Mutating a minibinder against Neisseria ribonuclease P protein

The starting design is a 72-residue minibinder that sets three strands against its target, the protein component of Neisseria ribonuclease P.

Starting design: PPPPRLEVFVVDDDDGRPYVYAALFDGDGEPLRLRRVPLSAASKLMRYAEKNDREVSPEEFDRLFREFGVLE

Target: MQVLQSDINPYGHARLGLVVGKKAAKRANERNYMKRVIREWFRCHKNELPPRDFVVRVKQRFDRSSFTEARRELAQLMLSQKS

Folding the sequences together gives this model.
Amino acid sequence: MQVLQSDINPYGHARLGLVVGKKAAKRANERNYMKRVIREWFRCHKNELPPRDFVVRVKQRFDRSSFTEARRELAQLMLSQKS
Amino acid sequence: PPPPRLEVFVVDDDDGRPYVYAALFDGDGEPLRLRRVPLSAASKLMRYAEKNDREVSPEEFDRLFREFGVLE
């Protein structure tokens, strides 16, 4: 997956945007699962994030069998700083 | 190196509402800029991107947001 960050936003807290298209998964339930995993991660970690907009783009499907690896990748992408 | 490229796309926010964002990528596809685009400016920005073959410098990207009133 890919994460994009804005400059510091004027709202004082991190904001999440999701892009989970049919390219990643054709079935809506599969796309909804991936969105839920990312939203839950964001909800649990938003206090650790700078007040920027974060857009998460899912390029490759993940599911319950790859959940742990997907969360690890998400944490690396969301919590890493870009110079 | 290839010039930075502009992409305009729709995202879902954390409660499922759609919003438009514009992003700038370098020649390697790495993200350089991200800004939310108000709906009133989204179509103008999309037309601008198409006319310029989506080649936009970081300085031009920042200027576009001032010109189209998309800041804040």

The binder's Asp12 forms a backbone-to-backbone hydrogen bond with target Leu18 and a salt bridge with target Lys35. Binder Phe9, Val11, Tyr21 and Leu34 gather around target Val55, while binder Phe25 and Pro31 rest on target Leu4. All structures and effects on binding here are computed, not measured. Each trial mutates the current lead, meaning the best binder design so far, and its mutations carry forward only if it ranks higher.

1. Q: What happens with glutamine in place of Asp14 and alanine in place of Arg36? A: The variant ranks lower. Gln14 only grazes target Leu16 and loses the backbone hydrogen bond to target Arg39. Removing the binder's positive charge near target Arg15 apparently does not compensate.

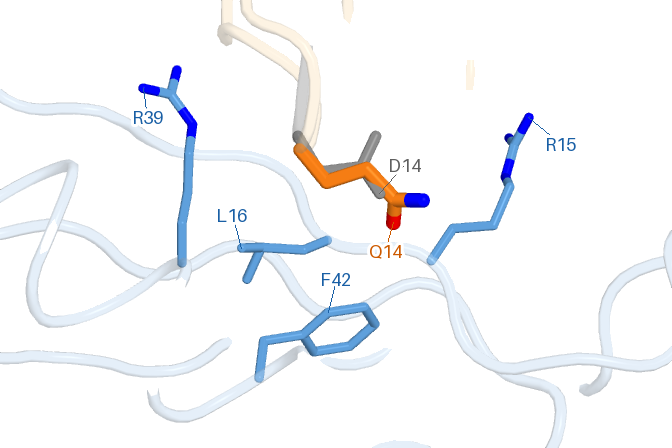
Glutamine in place of Asp14 near target Leu16 and Arg39, with the old side chain gray, the new one orange and target residues blue. Here and below, any dashes link polar atoms that lie close in one sampled model; only those that persist from model to model count as bonds in the text.

2. Q: What about valine in place of Tyr21 and phenylalanine in place of Arg36? A: This is expected to be a weaker binder. Phe36 gains contact with target Leu16, Gly17, Asp53 and Val55, but Val21 lacks tyrosine's reach and hydroxyl. Its lost hydrogen bond to target Asp53 may outweigh the gain.

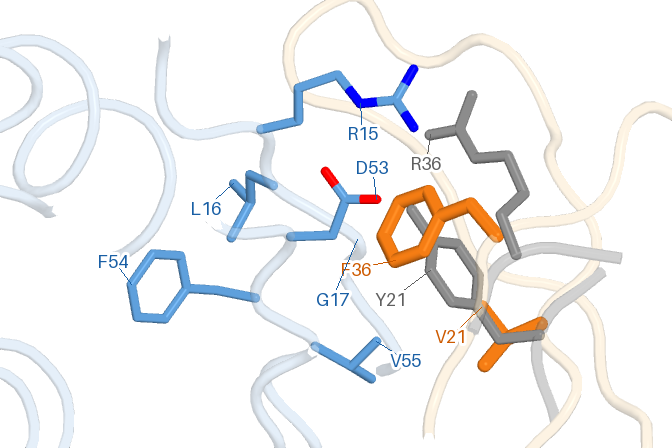
Valine in place of Tyr21 and phenylalanine in place of Arg36, near target Asp53 and Val55.

3. Q: How do leucine in place of Phe9 and arginine in place of Tyr19 fare? A: They come out ahead in the prediction and enter the current lead. Tyr19 had no steady contact, whereas Arg19 lies against target Arg15, despite their like charges, and hydrogen-bonds to the target's Leu16 backbone. That may offset Leu9's looser fit and the lost bond from binder Asp13 to target Arg39.

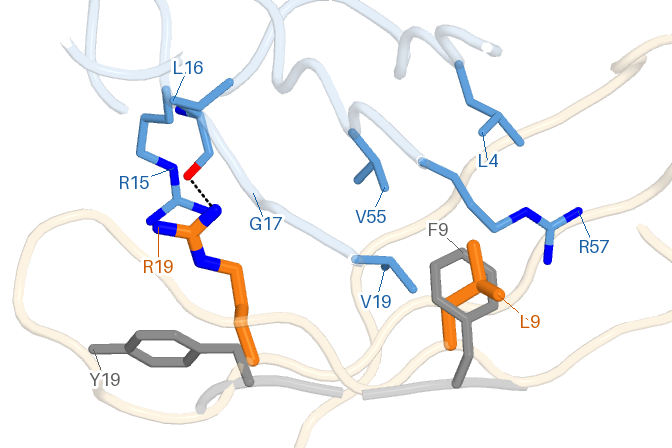
Leucine in place of Phe9 and arginine in place of Tyr19, near target Arg15, Leu16 and Val55.

4. Q: What follows from glutamate in place of Asp14 and arginine in place of Met46? A: The design ranks higher, and both mutations are kept. One carbon longer than aspartate, Glu14 forms a salt bridge with target Lys46, settles against target Leu16 and Phe42, and hydrogen-bonds to that leucine's backbone. Binder Asp13 regains its bond to target Arg39. Binder Arg46 makes no lasting contact, so Glu14 is the likelier cause.

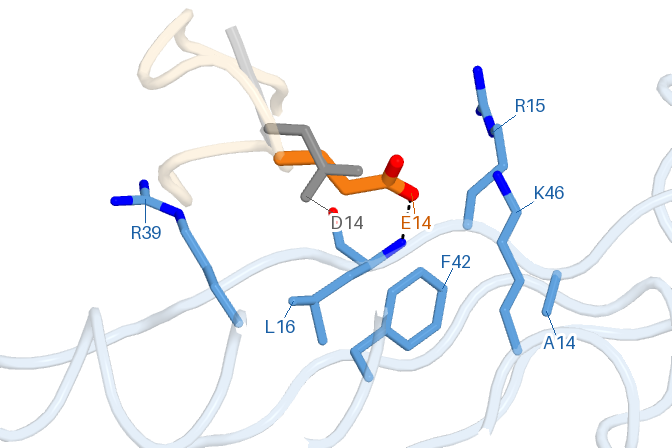
Glutamate in place of Asp14, near target Leu16, Phe42 and Lys46.

5. Q: What about phenylalanine in place of Tyr21 and alanine in place of Leu34? A: A much weaker binder is expected. Phe21 keeps the ring contacts but cannot hydrogen-bond to target Asp53. Leu34 spanned target Leu4, Gln5, Ser6 and Val55, of which alanine retains only Leu4. Either loss could matter.

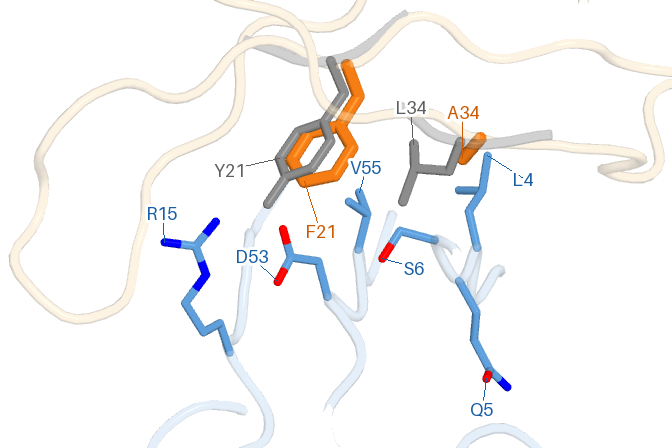
Phenylalanine in place of Tyr21 and alanine in place of Leu34, near target Leu4, Asp53 and Val55.

6. Q: How do isoleucine in place of Glu7 and asparagine in place of Asp13 fare? A: The pair ranks far lower. Glu7's salt bridge with target Arg57 and Asp13's backbone bond to target Arg39 both vanish, suggesting that acidic residues suit this arginine-rich surface.

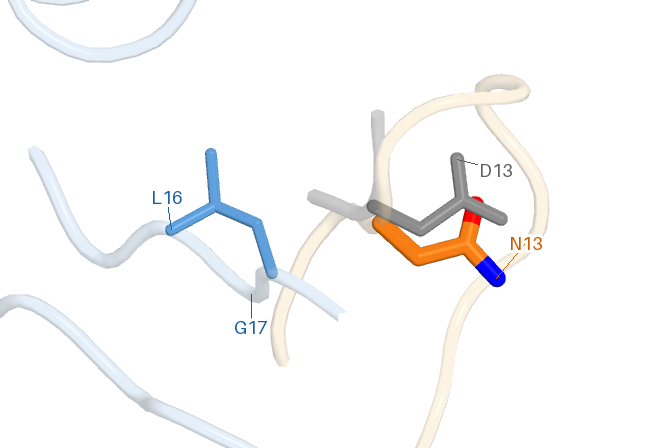
Asparagine in place of Asp13, near target Leu16 and Gly17.

7. Q: What happens with methionine in place of Leu9, aspartate in place of Glu14, tryptophan in place of Arg19 and glutamine in place of Glu72? A: The variant comes out far behind in the prediction. Met9 gains contact with target Val19, but Asp14 misses target Lys46, and neither it nor Trp19 bonds to the target's Leu16 backbone.

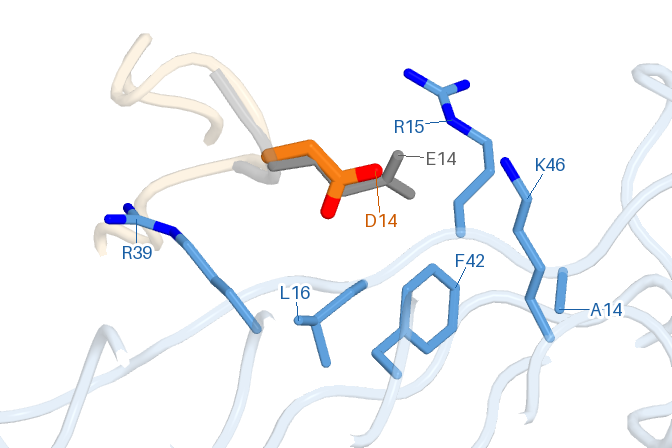
Aspartate in place of Glu14, near target Leu16, Phe42 and Lys46.

8. Q: What about glutamate in place of Arg19 and leucine in place of Arg36? A: The ranking is about level, and the current lead stays. The hydrogen bonds to the target's Leu16 backbone go, but so do the like charges beside target Arg15, which now bonds to binder Tyr21. These effects may cancel.

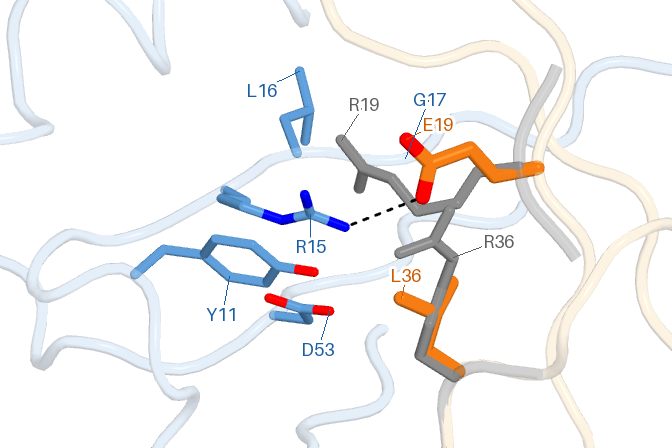
Glutamate in place of Arg19 and leucine in place of Arg36, near target Tyr11 and Arg15.

9. Q: What follows from asparagine in place of Leu9, serine in place of Val10, tyrosine in place of Glu14 and isoleucine in place of Phe25? A: This design ranks much lower. Tyr14 still lies against target Leu16 and Phe42 but offers no charge to target Lys46. Ile25 only brushes target Leu4, and binder Val11 leaves target Val55, so the cost may be shared.

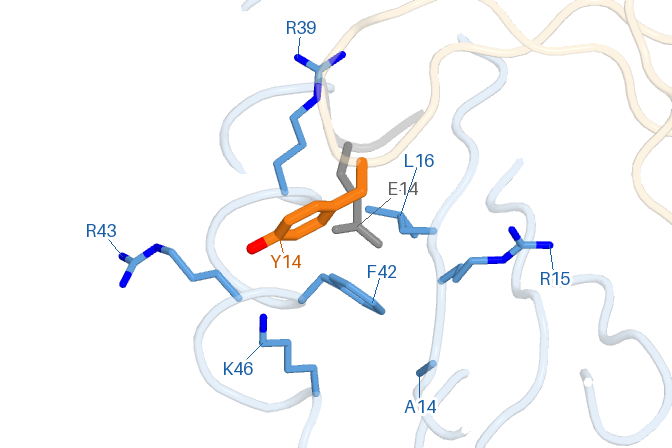
Tyrosine in place of Glu14, near target Leu16, Phe42 and Lys46.

10. Q: How do aspartate in place of Glu14, tyrosine in place of Arg19 and valine in place of both Phe25 and Pro31 fare? A: They fall far behind in the prediction. Asp14 keeps only its contact with target Leu16, while Tyr19 and Val25 have no steady partner. Val31 still meets target Leu4, making it a less likely cause.

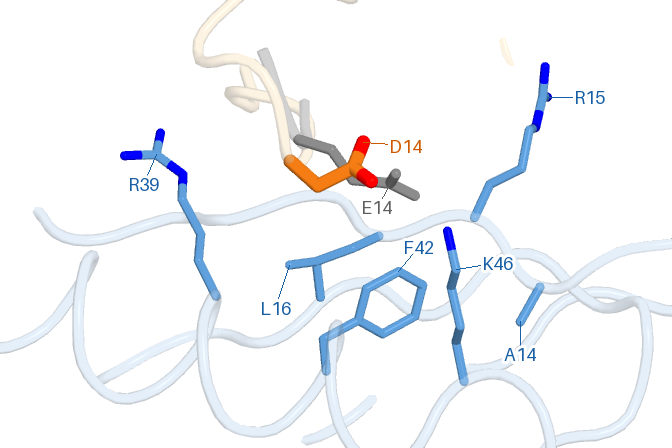
Aspartate in place of Glu14, near target Leu16, Arg39 and Lys46.

11. Q: What about glutamate in place of both Asp12 and Leu34, lysine in place of Arg19 and glutamine in place of Arg36? A: This is expected to be a far weaker binder. Glu12 adds a salt bridge with target Arg39 and Gln36 bonds to target Arg15, yet Lys19 loses the bond to target Leu16. Glu34 brings charge onto a largely nonpolar patch beside the target's negative Asp53, probably a poor match.

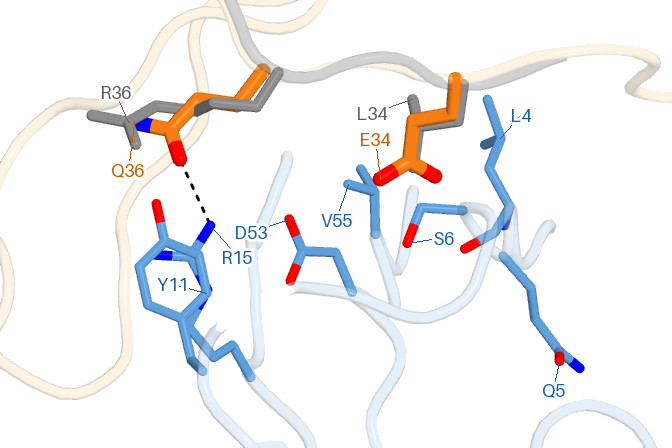
Glutamate in place of Leu34 and glutamine in place of Arg36, near target Leu4, Arg15 and Asp53.

12. Q: What happens with leucine in place of Tyr21 and glutamine in place of Pro31? A: The result ranks far lower. Gln31 adds a hydrogen bond to the target's Gln5 backbone, but Leu21 loses target Asp53 and scarcely reaches target Val55. Binder Asp13 and Arg19 also lose their hydrogen bonds, so tyrosine may help seat the wider interface.

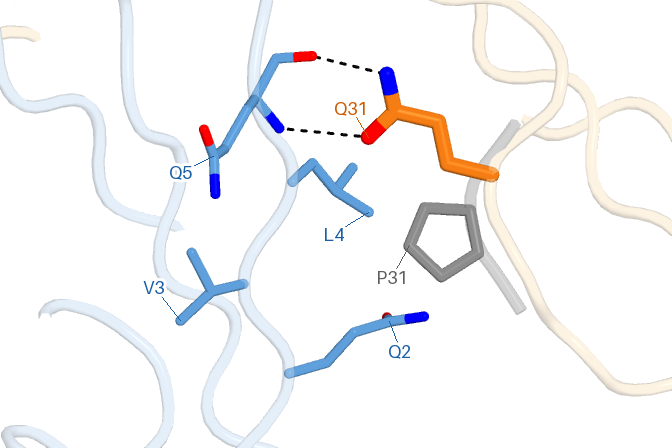
Glutamine in place of Pro31, near target Leu4 and Gln5.

13. Q: How do aspartate in place of Glu14 and tyrosine in place of Arg19 fare by themselves? A: The prediction puts them far behind. Both residues merely skim the target, giving up the bonds to its Leu16 backbone and Lys46. This pair could therefore account for much of trial 10's outcome.

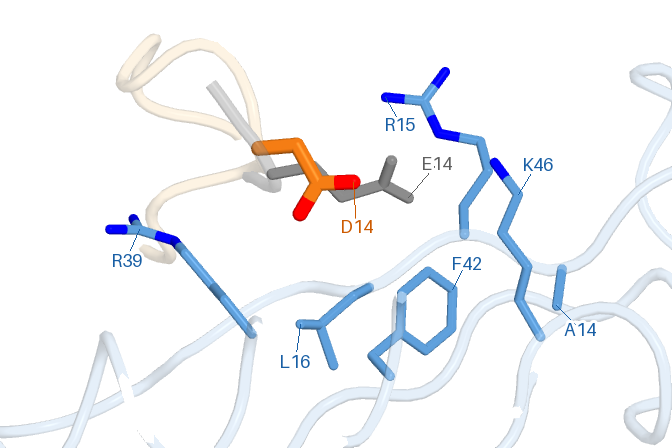
Aspartate in place of Glu14, near target Arg15, Leu16 and Lys46.

14. Q: What about lysine in place of both Arg19 and Leu34? A: The variant ranks much lower. It cannot be placed reliably on the target, so its contacts are unknown. A charge on leucine's largely nonpolar patch is one plausible cause.

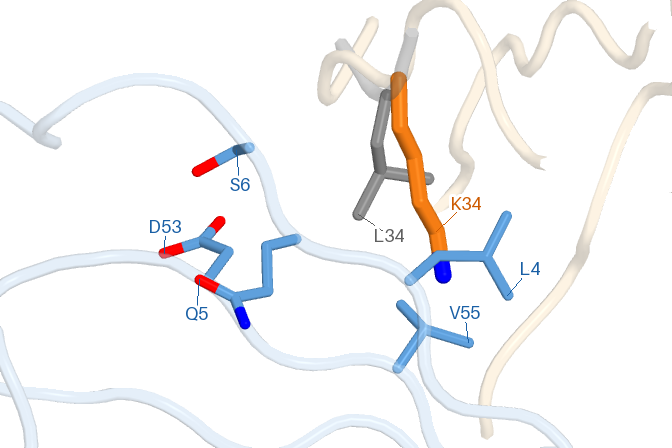
Lysine in place of Leu34, with the variant laid onto the earlier design's pose, near target Leu4 and Val55.

15. Q: What follows from tryptophan in place of Asp12 and asparagine in place of Leu34? A: A far weaker binder is predicted. Trp12 loses both the backbone pairing with target Leu18 and the salt bridge with target Lys35. Asn34 no longer reaches target Ser6 or Val55, and binder Val11 loses target Val19 and Val55, suggesting that the first strand loosens.

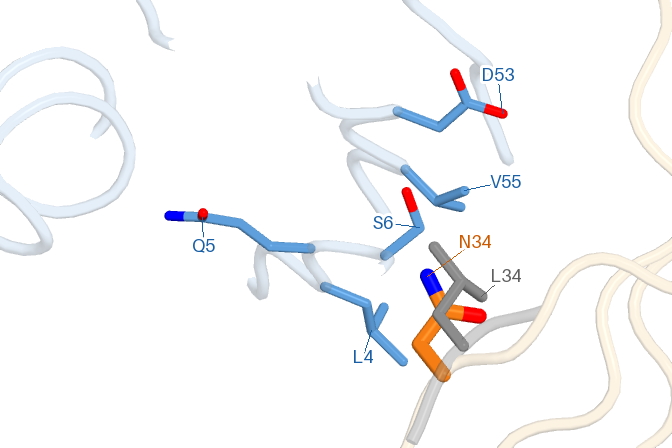
Asparagine in place of Leu34, near target Leu4, Ser6 and Val55.

16. Q: How do arginine in place of Glu14 and glutamine in place of Glu72 fare? A: They come out behind in the prediction. Arg14 gives up glutamate's contacts and puts a positive charge near target Arg39. Binder position 72 has no steady contact either way, so the charge reversal is probably responsible.

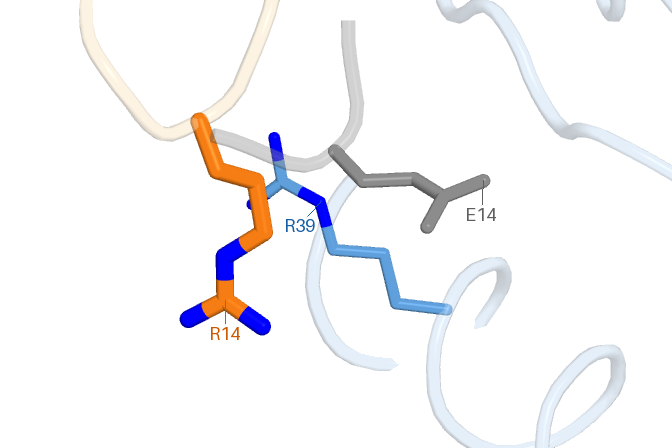
Arginine in place of Glu14 near target Arg39, with the old binder laid onto the new pose.

17. Q: What about arginine in place of both Leu39 and Glu50, leucine in place of Phe65 and glutamine in place of Glu72? A: This is expected to be a stronger binder, and it becomes the current lead. None of these binder positions steadily touches the target before or after, so the contacts do not explain the gain.

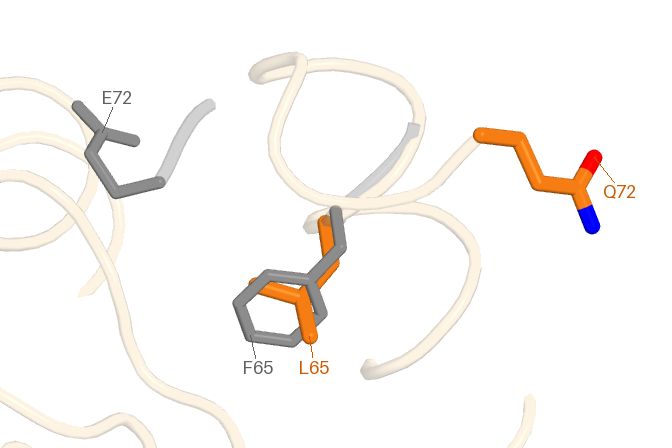
Leucine in place of Phe65 and glutamine in place of Glu72, with the old binder laid onto the new pose and no target residue close enough to draw.

18. Q: What happens with tryptophan in place of Leu9, leucine in place of Asp12, glutamate in place of Phe25 and serine in place of Leu34? A: The design ranks far lower. No trustworthy binding arrangement emerges. Removing the acid that faced target Lys35 and much of the hydrophobic cover for target Leu4 may be why.

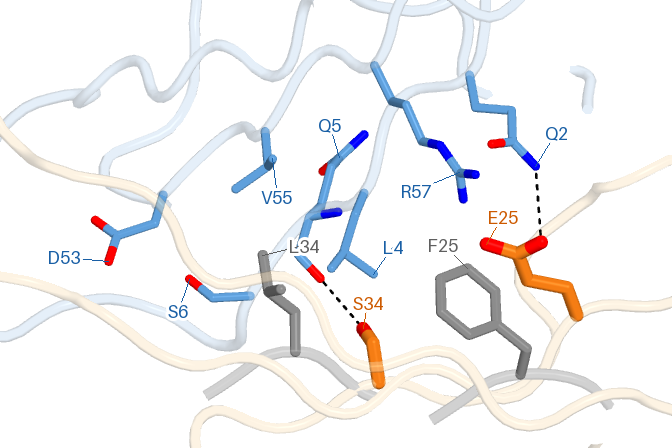
Glutamate in place of Phe25 and serine in place of Leu34, with target Leu4 and Val55.

19. Q: How do leucine in place of Phe25, alanine in place of Leu34, methionine in place of Arg35 and tyrosine in place of Arg36 fare? A: They come out behind in the prediction. Tyr36 rests against target Asp53, but the smaller Leu25 and Ala34 lose close contact with target Leu4. Binder Glu14 also loses target Phe42 and Lys46, which may add to the cost.

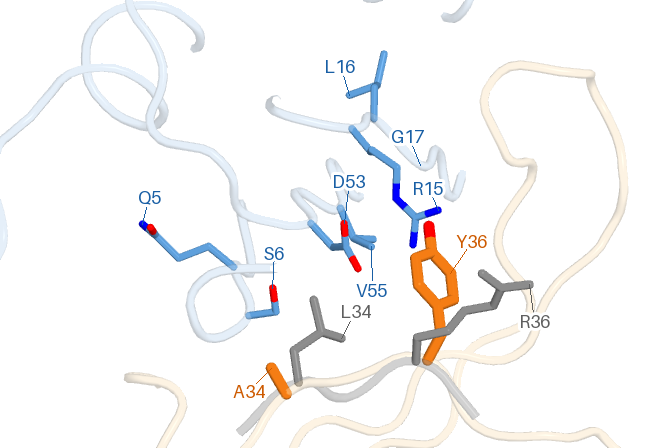
Alanine in place of Leu34 and tyrosine in place of Arg36, near target Gln5, Ser6 and Asp53.

The best design overall comes from trial 17 and ranks far higher than the start, with a confidently predicted interface. Its mutations give it Leu9, Glu14, Arg19, Arg39, Arg46, Arg50, Leu65 and Gln72.

Final design: PPPPRLEVLVVDDEDGRPRVYAALFDGDGEPLRLRRVPRSAASKLRRYARKNDREVSPEEFDRLLREFGVLQ

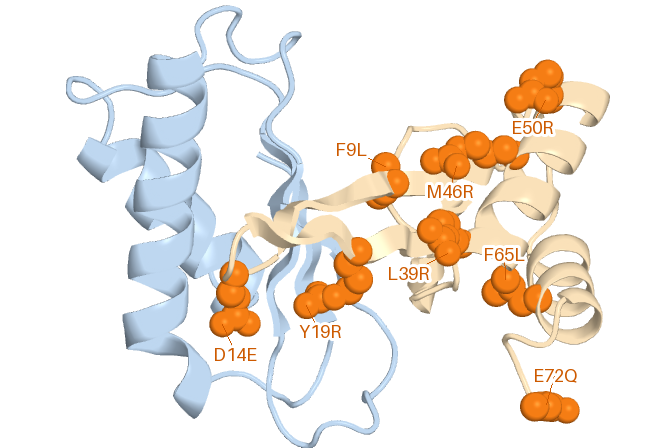
The whole final complex, with the target pale blue, the binder pale orange and side chains that differ from the start as orange spheres.

The predictions favor acidic residues along the binder's first strand and the following loop. Binder Glu7 pairs with target Arg57, Asp12 with target Lys35 and the Leu18 backbone, and Asp13, through its backbone, with target Arg39. At binder position 14, glutamate appears to have the length and charge needed to reach target Lys46. Binder Arg19 adds a bond to the target's Leu16 backbone, although glutamate there does about as well when accompanied by Leu36.

They also favor hydrophobic cover for target Leu4 and Val55, supplied by binder Val11, Phe25, Pro31 and Leu34, together with Tyr21, whose hydroxyl can bond to target Asp53. Designs rank lower when they remove those interface acids, shorten Glu14, replace Tyr21 or Phe25, or make position 34 small, polar or charged, even when new contacts appear elsewhere. Because every trial combines mutations, each of these preferences remains an inference.